Engineer: The target is a DinB-like domain-containing protein from Myroides.

Target sequence: MKTSDLSKLQYYIDSLPSKLNAFTEEEFAHKTAPDKWSKKELVGHLIDSATNNHHRFVRGQFEANPVISYAQNEWVLATSYQQMSQELVIDTWKMYNTFLLNLICTISPEILDKHMANGHTLSFLFADYVSHLEHHLEQIFEDFDFKA

Starting minibinder sequence: MRRLTEDELEREAARRFYRRRDELADRGDPVMQAARQAGIPFGGPDPELQALYQREYERAAREYNQ

The two are predicted to dock like this:
Amino acid sequence: MKTSDLSKLQYYIDSLPSKLNAFTEEEFAHKTAPDKWSKKELVGHLIDSATNNHHRFVRGQFEANPVISYAQNEWVLATSYQQMSQELVIDTWKMYNTFLLNLICTISPEILDKHMANGHTLSFLFADYVSHLEHHLEQIFEDFDFKA
Amino acid sequence: MRRLTEDELEREAARRFYRRRDELADRGDPVMQAARQAGIPFGGPDPELQALYQREYERAAREYNQ
Repeated sequence: MKTSDLSKLQYYIDSLPSKLNAFTEEEFAHKTAPDKWSKKELVGHLIDSATNNHHRFVRGQFEANPVISYAQNEWVLATSYQQMSQELVIDTWKMYNTFLLNLICTISPEILDKHMANGHTLSFLFADYVSHLEHHLEQIFEDFDFKA
Repeated sequence: MRRLTEDELEREAARRFYRRRDELADRGDPVMQAARQAGIPFGGPDPELQALYQREYERAAREYNQ
């Protein structure tokens, strides 16, 4: 597991809530097309990513290579993030990622590097989690400079 | 544009993988649609996903470290 991924997730936990709260409710909930997620739904999808990766990190410690996948569009619709307050969605994302960071930091390096879920080590899955988060941050924030 | 470390290249390639996967899924590619729908990690065990990640890694390496 790479120290840079831990530092990046902590940085996002500390910095993103204020940036997300700077959007008005209208901006945050705006859908450019019926089949495109709003910024609110994108953050909701990031909560769903946290939910499903939480299970990968836990079950991967005691099951042999559990396969955990989810129907991302159905999850966003069924959870109805678009109908939630901006504050609730942002606070949930922050708290769940704080919990998830604490969880990943408690798992021994041996388990992280040897135990598997979805055909990948838990350490690989954490790197993936951070990269997937960054993918969607580029969709939420125009000209977001996570790479400079 | 500065040179990237191998670590930074891997992260850039993963982000490019997700962008390209989404493009292909939007155009109707069934493997990419299934991978997106299921939340399959970048470079997943499927050879098509591994090939996509490898292509994006090589492209990023040429753009940043030539």

Analyst: Every structure and binding outcome here is a computed prediction, not a measurement.

Engineer: The first round makes A14->G and G39->D in the binder. A14, in helix 1, grazes target S131, and the backbone of loop residue G39 hydrogen-bonds to target R56. Is this variant worth synthesizing for tighter binding?

Analyst: Likely yes. It is predicted to bind better and becomes the incumbent. G14 still grazes S131, while D39 packs against target Y70 and H132 and hydrogen-bonds to both. Elsewhere, binder Y64 gains a hydrogen bond to target K147, and binder A38 loses its backbone bond to Y70. The carboxylate plausibly suits its polar neighbours, but neither mutation can be credited alone.

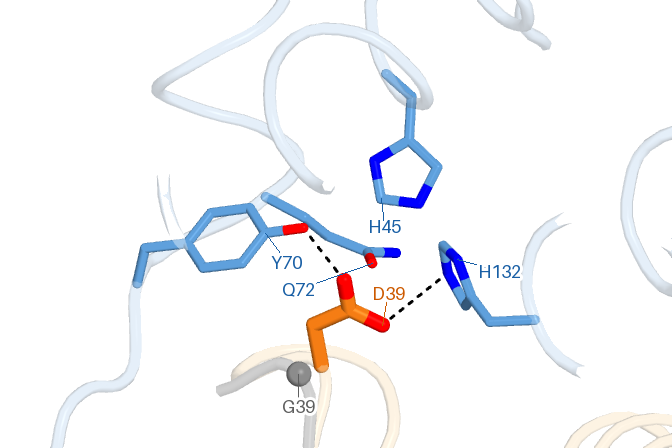
G39->D near target Y70 and H132, with the old side chain gray, the new one orange and target residues blue. These views use one predicted model apiece and draw its polar contacts as dashes; only those that persist from model to model count as bonds in the text.

Engineer: Binder P41 rests against target H120, L125 and D128, and Y53, in helix 3, brushes target F124. P41->R with Y53->M would impair recognition. True?

Analyst: True, and severely in the prediction, so the incumbent stays. No reliable bound arrangement emerges. Proline may hold the loop in shape, though the two effects cannot be separated.

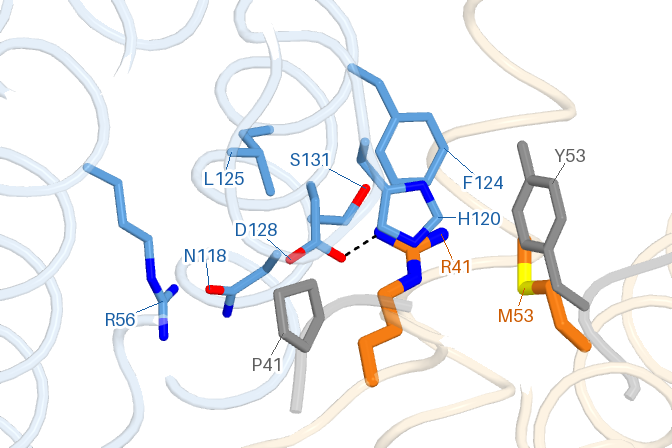
P41->R and Y53->M, with target H120, F124, L125 and D128.

Engineer: G43, in the same binder loop, lightly touches target H120. Does the G43->Y variant hold onto the target as well as before?

Analyst: No, it is predicted to hold on far less well. It cannot be placed with confidence, perhaps because the loop needs glycine's flexibility or has no room for a ring.

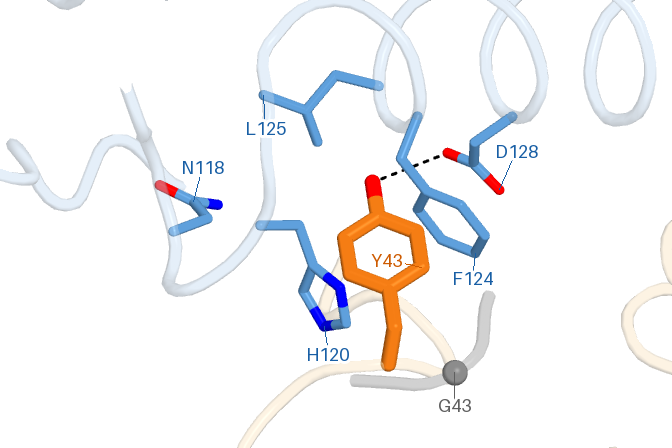
G43->Y beside target N118, H120 and F124.

Engineer: Binder E8, in helix 1, just reaches target S4. Relative to the incumbent, is E8->H tighter or looser?

Analyst: Looser, as modelled. H8 keeps the same faint contact, and the distant bond from binder Y64 to target K147 disappears. The local contacts do not explain the decline.

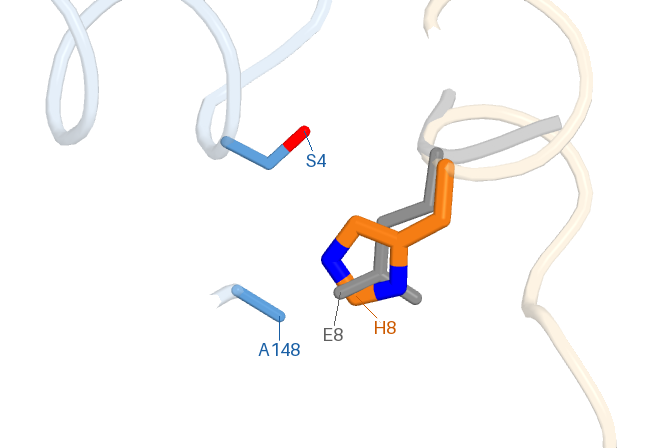
E8->H with target S4 and A148.

Engineer: Binder R15 forms a salt bridge with target E134 and lies against it and F146, while binder R21 skims target H135. Is R15->G with R21->P expected to enhance or reduce affinity?

Analyst: It is expected to reduce it greatly, and no dependable complex emerges. Both mutations could destabilize helix 1, since glycine adds flexibility and proline interrupts backbone hydrogen bonding.

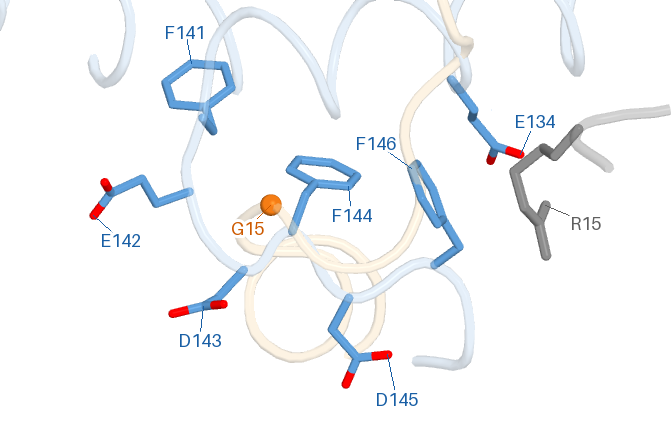
R15->G laid onto the earlier design's pose, near target E134 and F146.

Engineer: Binder F42 sits against target F124, A127, D128 and S131, with its backbone hydrogen-bonded to D128. Is F42->Y worth making if I want tighter binding?

Analyst: No, it is predicted to bind worse. Y42 loses the A127 contact and keeps the others. Its hydroxyl gains no hydrogen bond to the target and may add bulk where space is short.

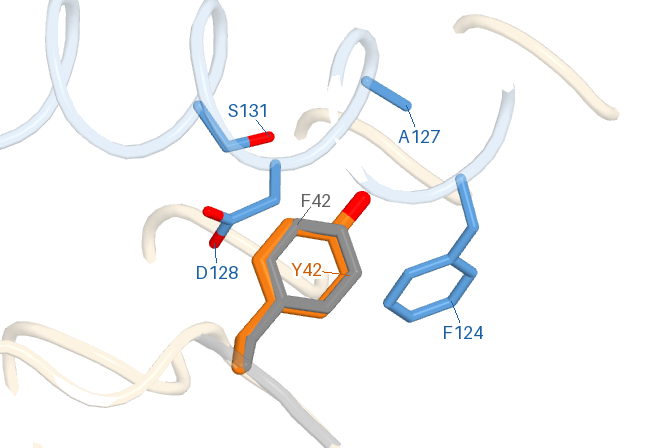
F42->Y against target F124, A127, D128 and S131.

Engineer: Back at binder R15, with its bridge to target E134 and contact with F146: R15->L would impair recognition. True?

Analyst: Not true; predicted recognition stays steady, and the incumbent is kept. L15 packs against target E134, H135 and F146. The salt bridge therefore looks dispensable, provided a helix-friendly side chain covers this patch.

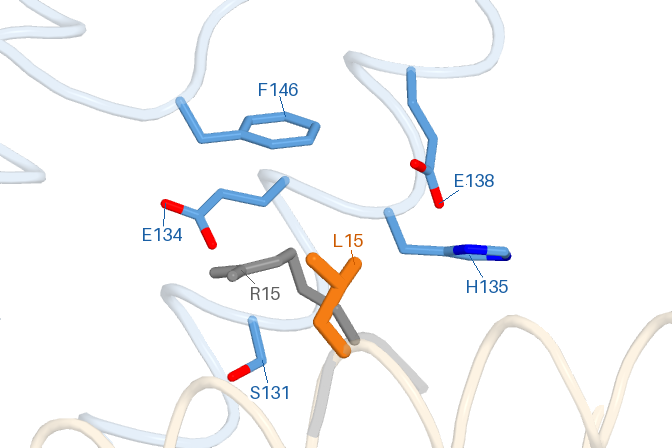
R15->L with target E134, H135 and F146.

Engineer: Binder Y18, in helix 1, hydrogen-bonds to target D128 and nestles against S131, H132 and H135. Binder P41 meets target H120, L125 and D128. With Y18->S and P41->Q, does the binder hold on as well?

Analyst: No, its predicted hold is far weaker, with no trustworthy placement. Losing the aromatic ring, the rigid proline or both could be responsible.

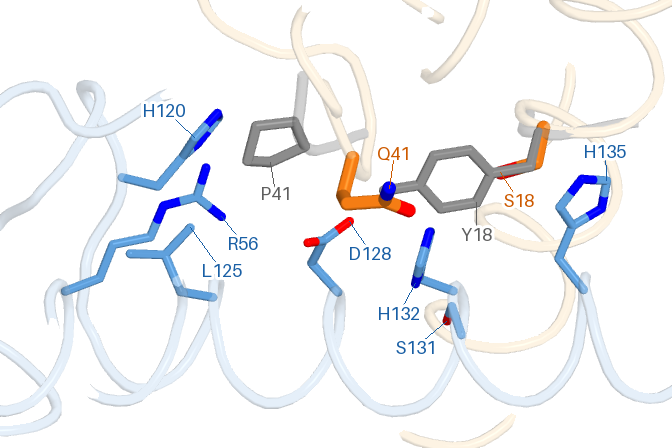
Y18->S and P41->Q laid onto the earlier design's pose, near target L125, D128, H132 and H135.

Engineer: Y18->T replaces that same tyrosine, and R36->Y changes a helix 2 residue that has a backbone hydrogen bond with target Q72. Is this pair tighter or looser than the incumbent?

Analyst: Much looser, by prediction, and the new contacts are too uncertain to describe. Threonine probably cannot fill the tyrosine's space, although R36->Y may contribute too.

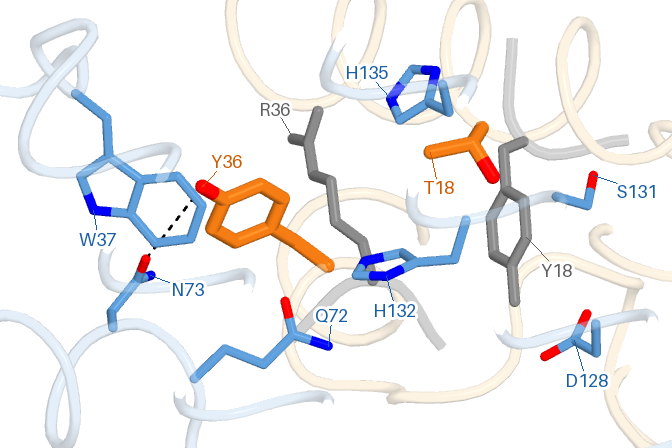
Y18->T and R36->Y, with target Q72, D128, H132 and H135.

Engineer: Take Y18->D alone, at the position touching target D128, S131, H132 and H135. Is it expected to be affinity-enhancing or affinity-reducing?

Analyst: Strongly reducing is the expectation, again without a credible bound pose. This isolates position 18. Aspartate removes the ring and would bring a negative charge near target D128, and either could hurt.

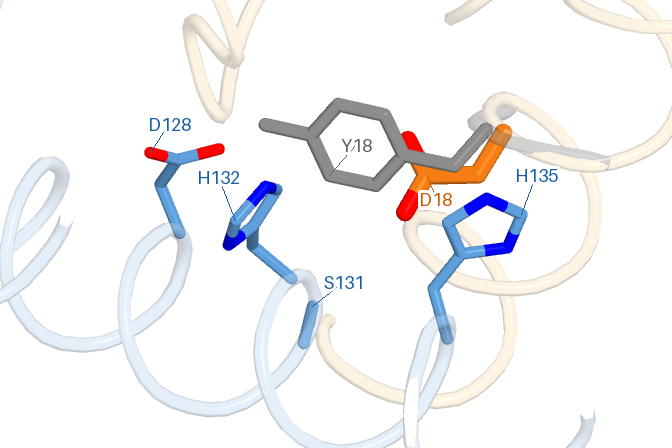
Y18->D laid onto the earlier design's pose, among target D128, S131, H132 and H135.

Engineer: F42->A replaces the binder ring lying on target F124, A127, D128 and S131 with a methyl group. Is that worth synthesizing for tighter binding?

Analyst: Yes, likely so. Predicted binding is far better, and this becomes the incumbent, carrying A14->G and G39->D along. A42 gives up the ring's packing, keeps the backbone bond to D128 and adds one to target H120. Binder Y18 shifts its packing from target S131 to D128, which binder P41 leaves. A small residue may let the loop backbone settle against the target, which also fits the larger tyrosine faring worse.

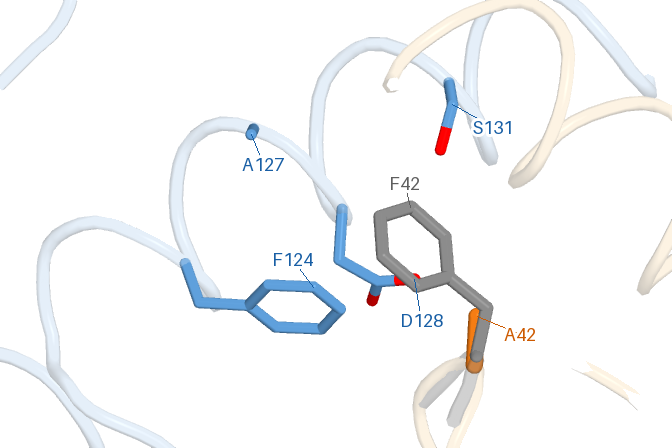
F42->A beside target F124, A127, D128 and S131.

Engineer: In this incumbent, binder Y53 leans on target F124. Y53->F would impair recognition. True?

Analyst: Not true; computed recognition is about the same, so Y53 stays. F53 leans on F124 too, suggesting that the hydroxyl adds little.

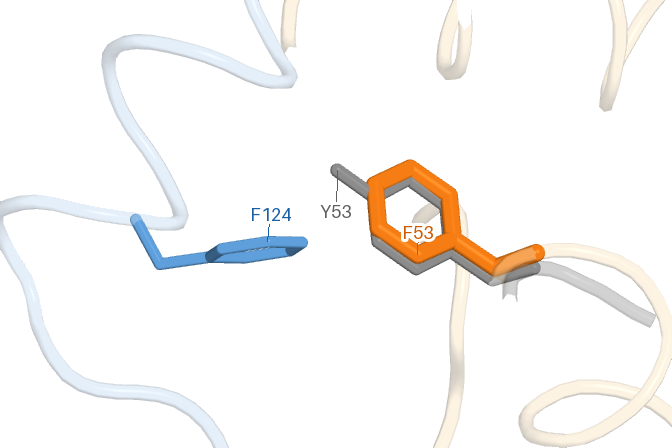
Y53->F next to target F124.

Engineer: Binder E6, in helix 1, has no consistent contact with the target. Does E6->R hold on as well as before?

Analyst: Yes, just as well in the prediction, and it is not carried forward. R6 finds no lasting partner either, which probably explains why the charge reversal is tolerated.

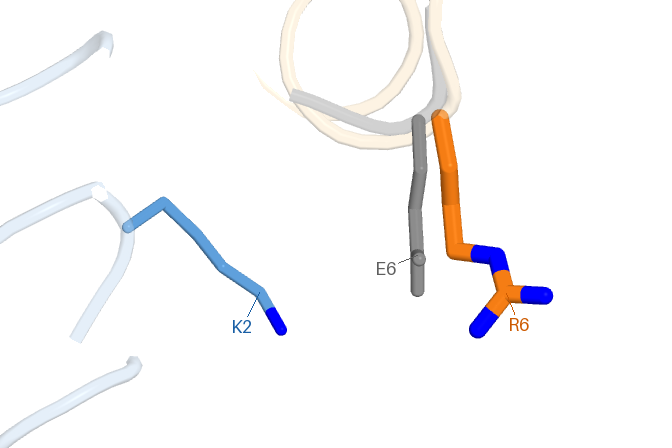
E6->R with target K2.

Engineer: Binder Y18 hydrogen-bonds to target D128 and packs against it, H132 and H135. Binder D39 hydrogen-bonds to target Y70 and H132. Is Y18->F with D39->I tighter or looser than the incumbent?

Analyst: Far looser, as modelled. F18 keeps the ring packing, and I39 contacts target H45, Y70 and Q72, with a backbone bond to R56. However, the side-chain hydrogen bonds at both positions are gone, as is the backbone bond between binder R36 and target Q72. Nonpolar contact seems a poor substitute on this polar surface, though each mutation's share is unknown.

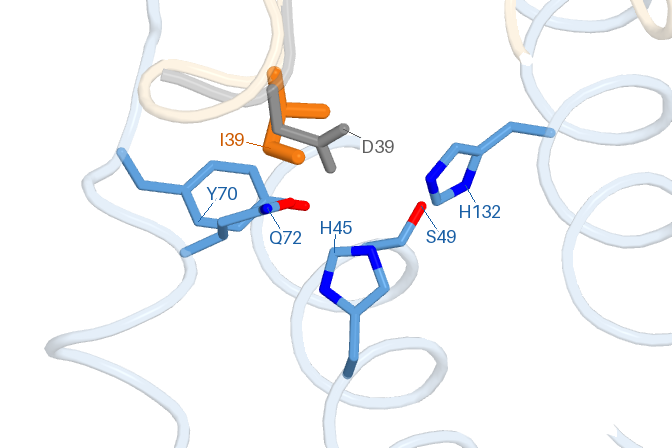
D39->I among target H45, Y70, Q72 and H132.

Engineer: Binder A35, in helix 2, makes no regular target contact, while the backbone of A42 bonds to target H120 and D128. Is A35->L with A42->D expected to enhance or reduce affinity?

Analyst: It is expected to reduce it sharply, leaving no convincing docked arrangement. Aspartate at 42 may repel target D128, but the leucine could also disturb the binder's own packing.

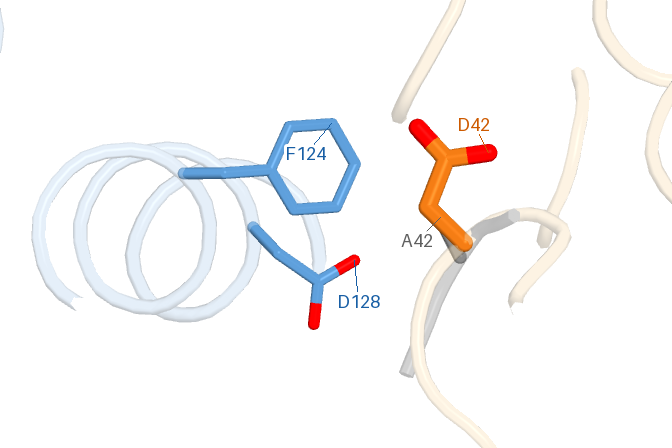
A42->D near target F124 and D128.

Engineer: Binder R11, in helix 1, hydrogen-bonds to target S4, forms a salt bridge with D5 and lies along K8. Is R11->E worth making for tighter binding?

Analyst: No, the prediction is weaker binding. E11 keeps the S4 bond, touches target K2 and bridges to K8, but sits near the negative D5. Binder R15 also ends up near the positive K8. These repulsions may outweigh the new bridge.

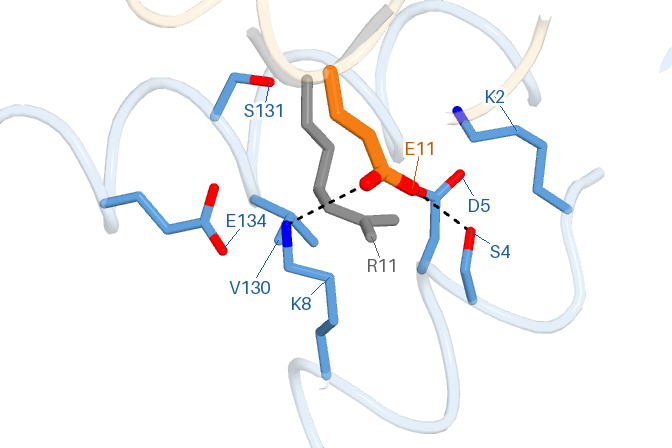
R11->E with target K2, S4, D5 and K8.

Engineer: Binder D39 bonds to target Y70 and H132, and loop residue P45 brushes target N118. D39->G with P45->M would impair recognition. True?

Analyst: Not true; modelled recognition holds steady, and the incumbent remains. G39 regains its backbone bond to target R56, and binder A38 its bond to Y70, while M45 settles against target V67, N118 and G119. Either these contacts offset the lost aspartate, or it contributes little in the first place.

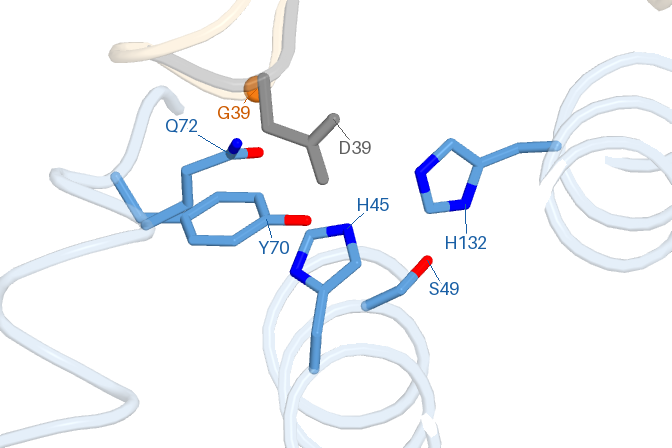
D39->G near target Y70, Q72 and H132.

Engineer: Binder R15 bridges to target E134 and touches F146, and binder R19 bridges to target E138. Is R15->P with R19->V expected to be enhancing or reducing for affinity?

Analyst: It is expected to be heavily reducing. P15 rests on target S131, V19 scarcely reaches H135, and both salt bridges vanish. Since leucine is tolerated at 15, helix distortion by proline or the loss of R19 is a likelier cause than the missing E134 bridge alone.

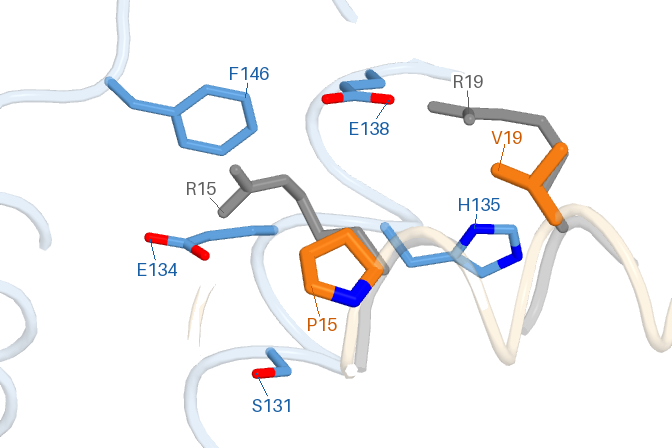
R15->P and R19->V, with target S131, E134, H135 and E138.

Engineer: Which design comes out best overall?

Analyst: The one carrying A14->G, G39->D and F42->A. It is predicted to bind far better than the starting design, and its modelled interface is confident.

Final sequence: MRRLTEDELEREAGRRFYRRRDELADRGDPVMQAARQADIPAGGPDPELQALYQREYERAAREYNQ

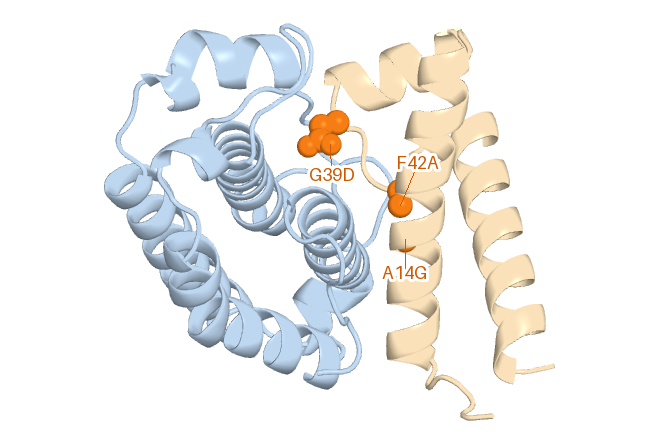
The whole final complex, with the target pale blue, the binder pale orange and side chains that differ from the start as orange spheres.

Engineer: What does this target want from a binder?

Analyst: Along binder helix 1, the predictions favor tyrosine at 18, with its ring against target H132 and H135 and its hydroxyl bonded to D128. Every variant replacing it fares far worse, though only aspartate is tried alone. Arginine is preferred to glutamate at 11, near target D5, while 15 accepts arginine or leucine. The best design also pairs binder E10, R19 and D22 with target K2, E138 and H135, respectively.

In the loop, they favor a small residue at 42, whose backbone can bond to target H120 and D128. Alanine there is the clearest single gain. They also favor keeping G43 and, less certainly, P41. Binder Q37 hydrogen-bonds to target Q72, N73 and E74, and position 39 works as aspartate, or as glycine alongside M45. Either tyrosine or phenylalanine serves at 53 against target F124.

The predictions argue against aromatic bulk at binder positions 42 and 43. On the weaker evidence of paired mutations, they also discourage prolines within helix 1, a negative charge at 42, and making both 18 and 39 nonpolar.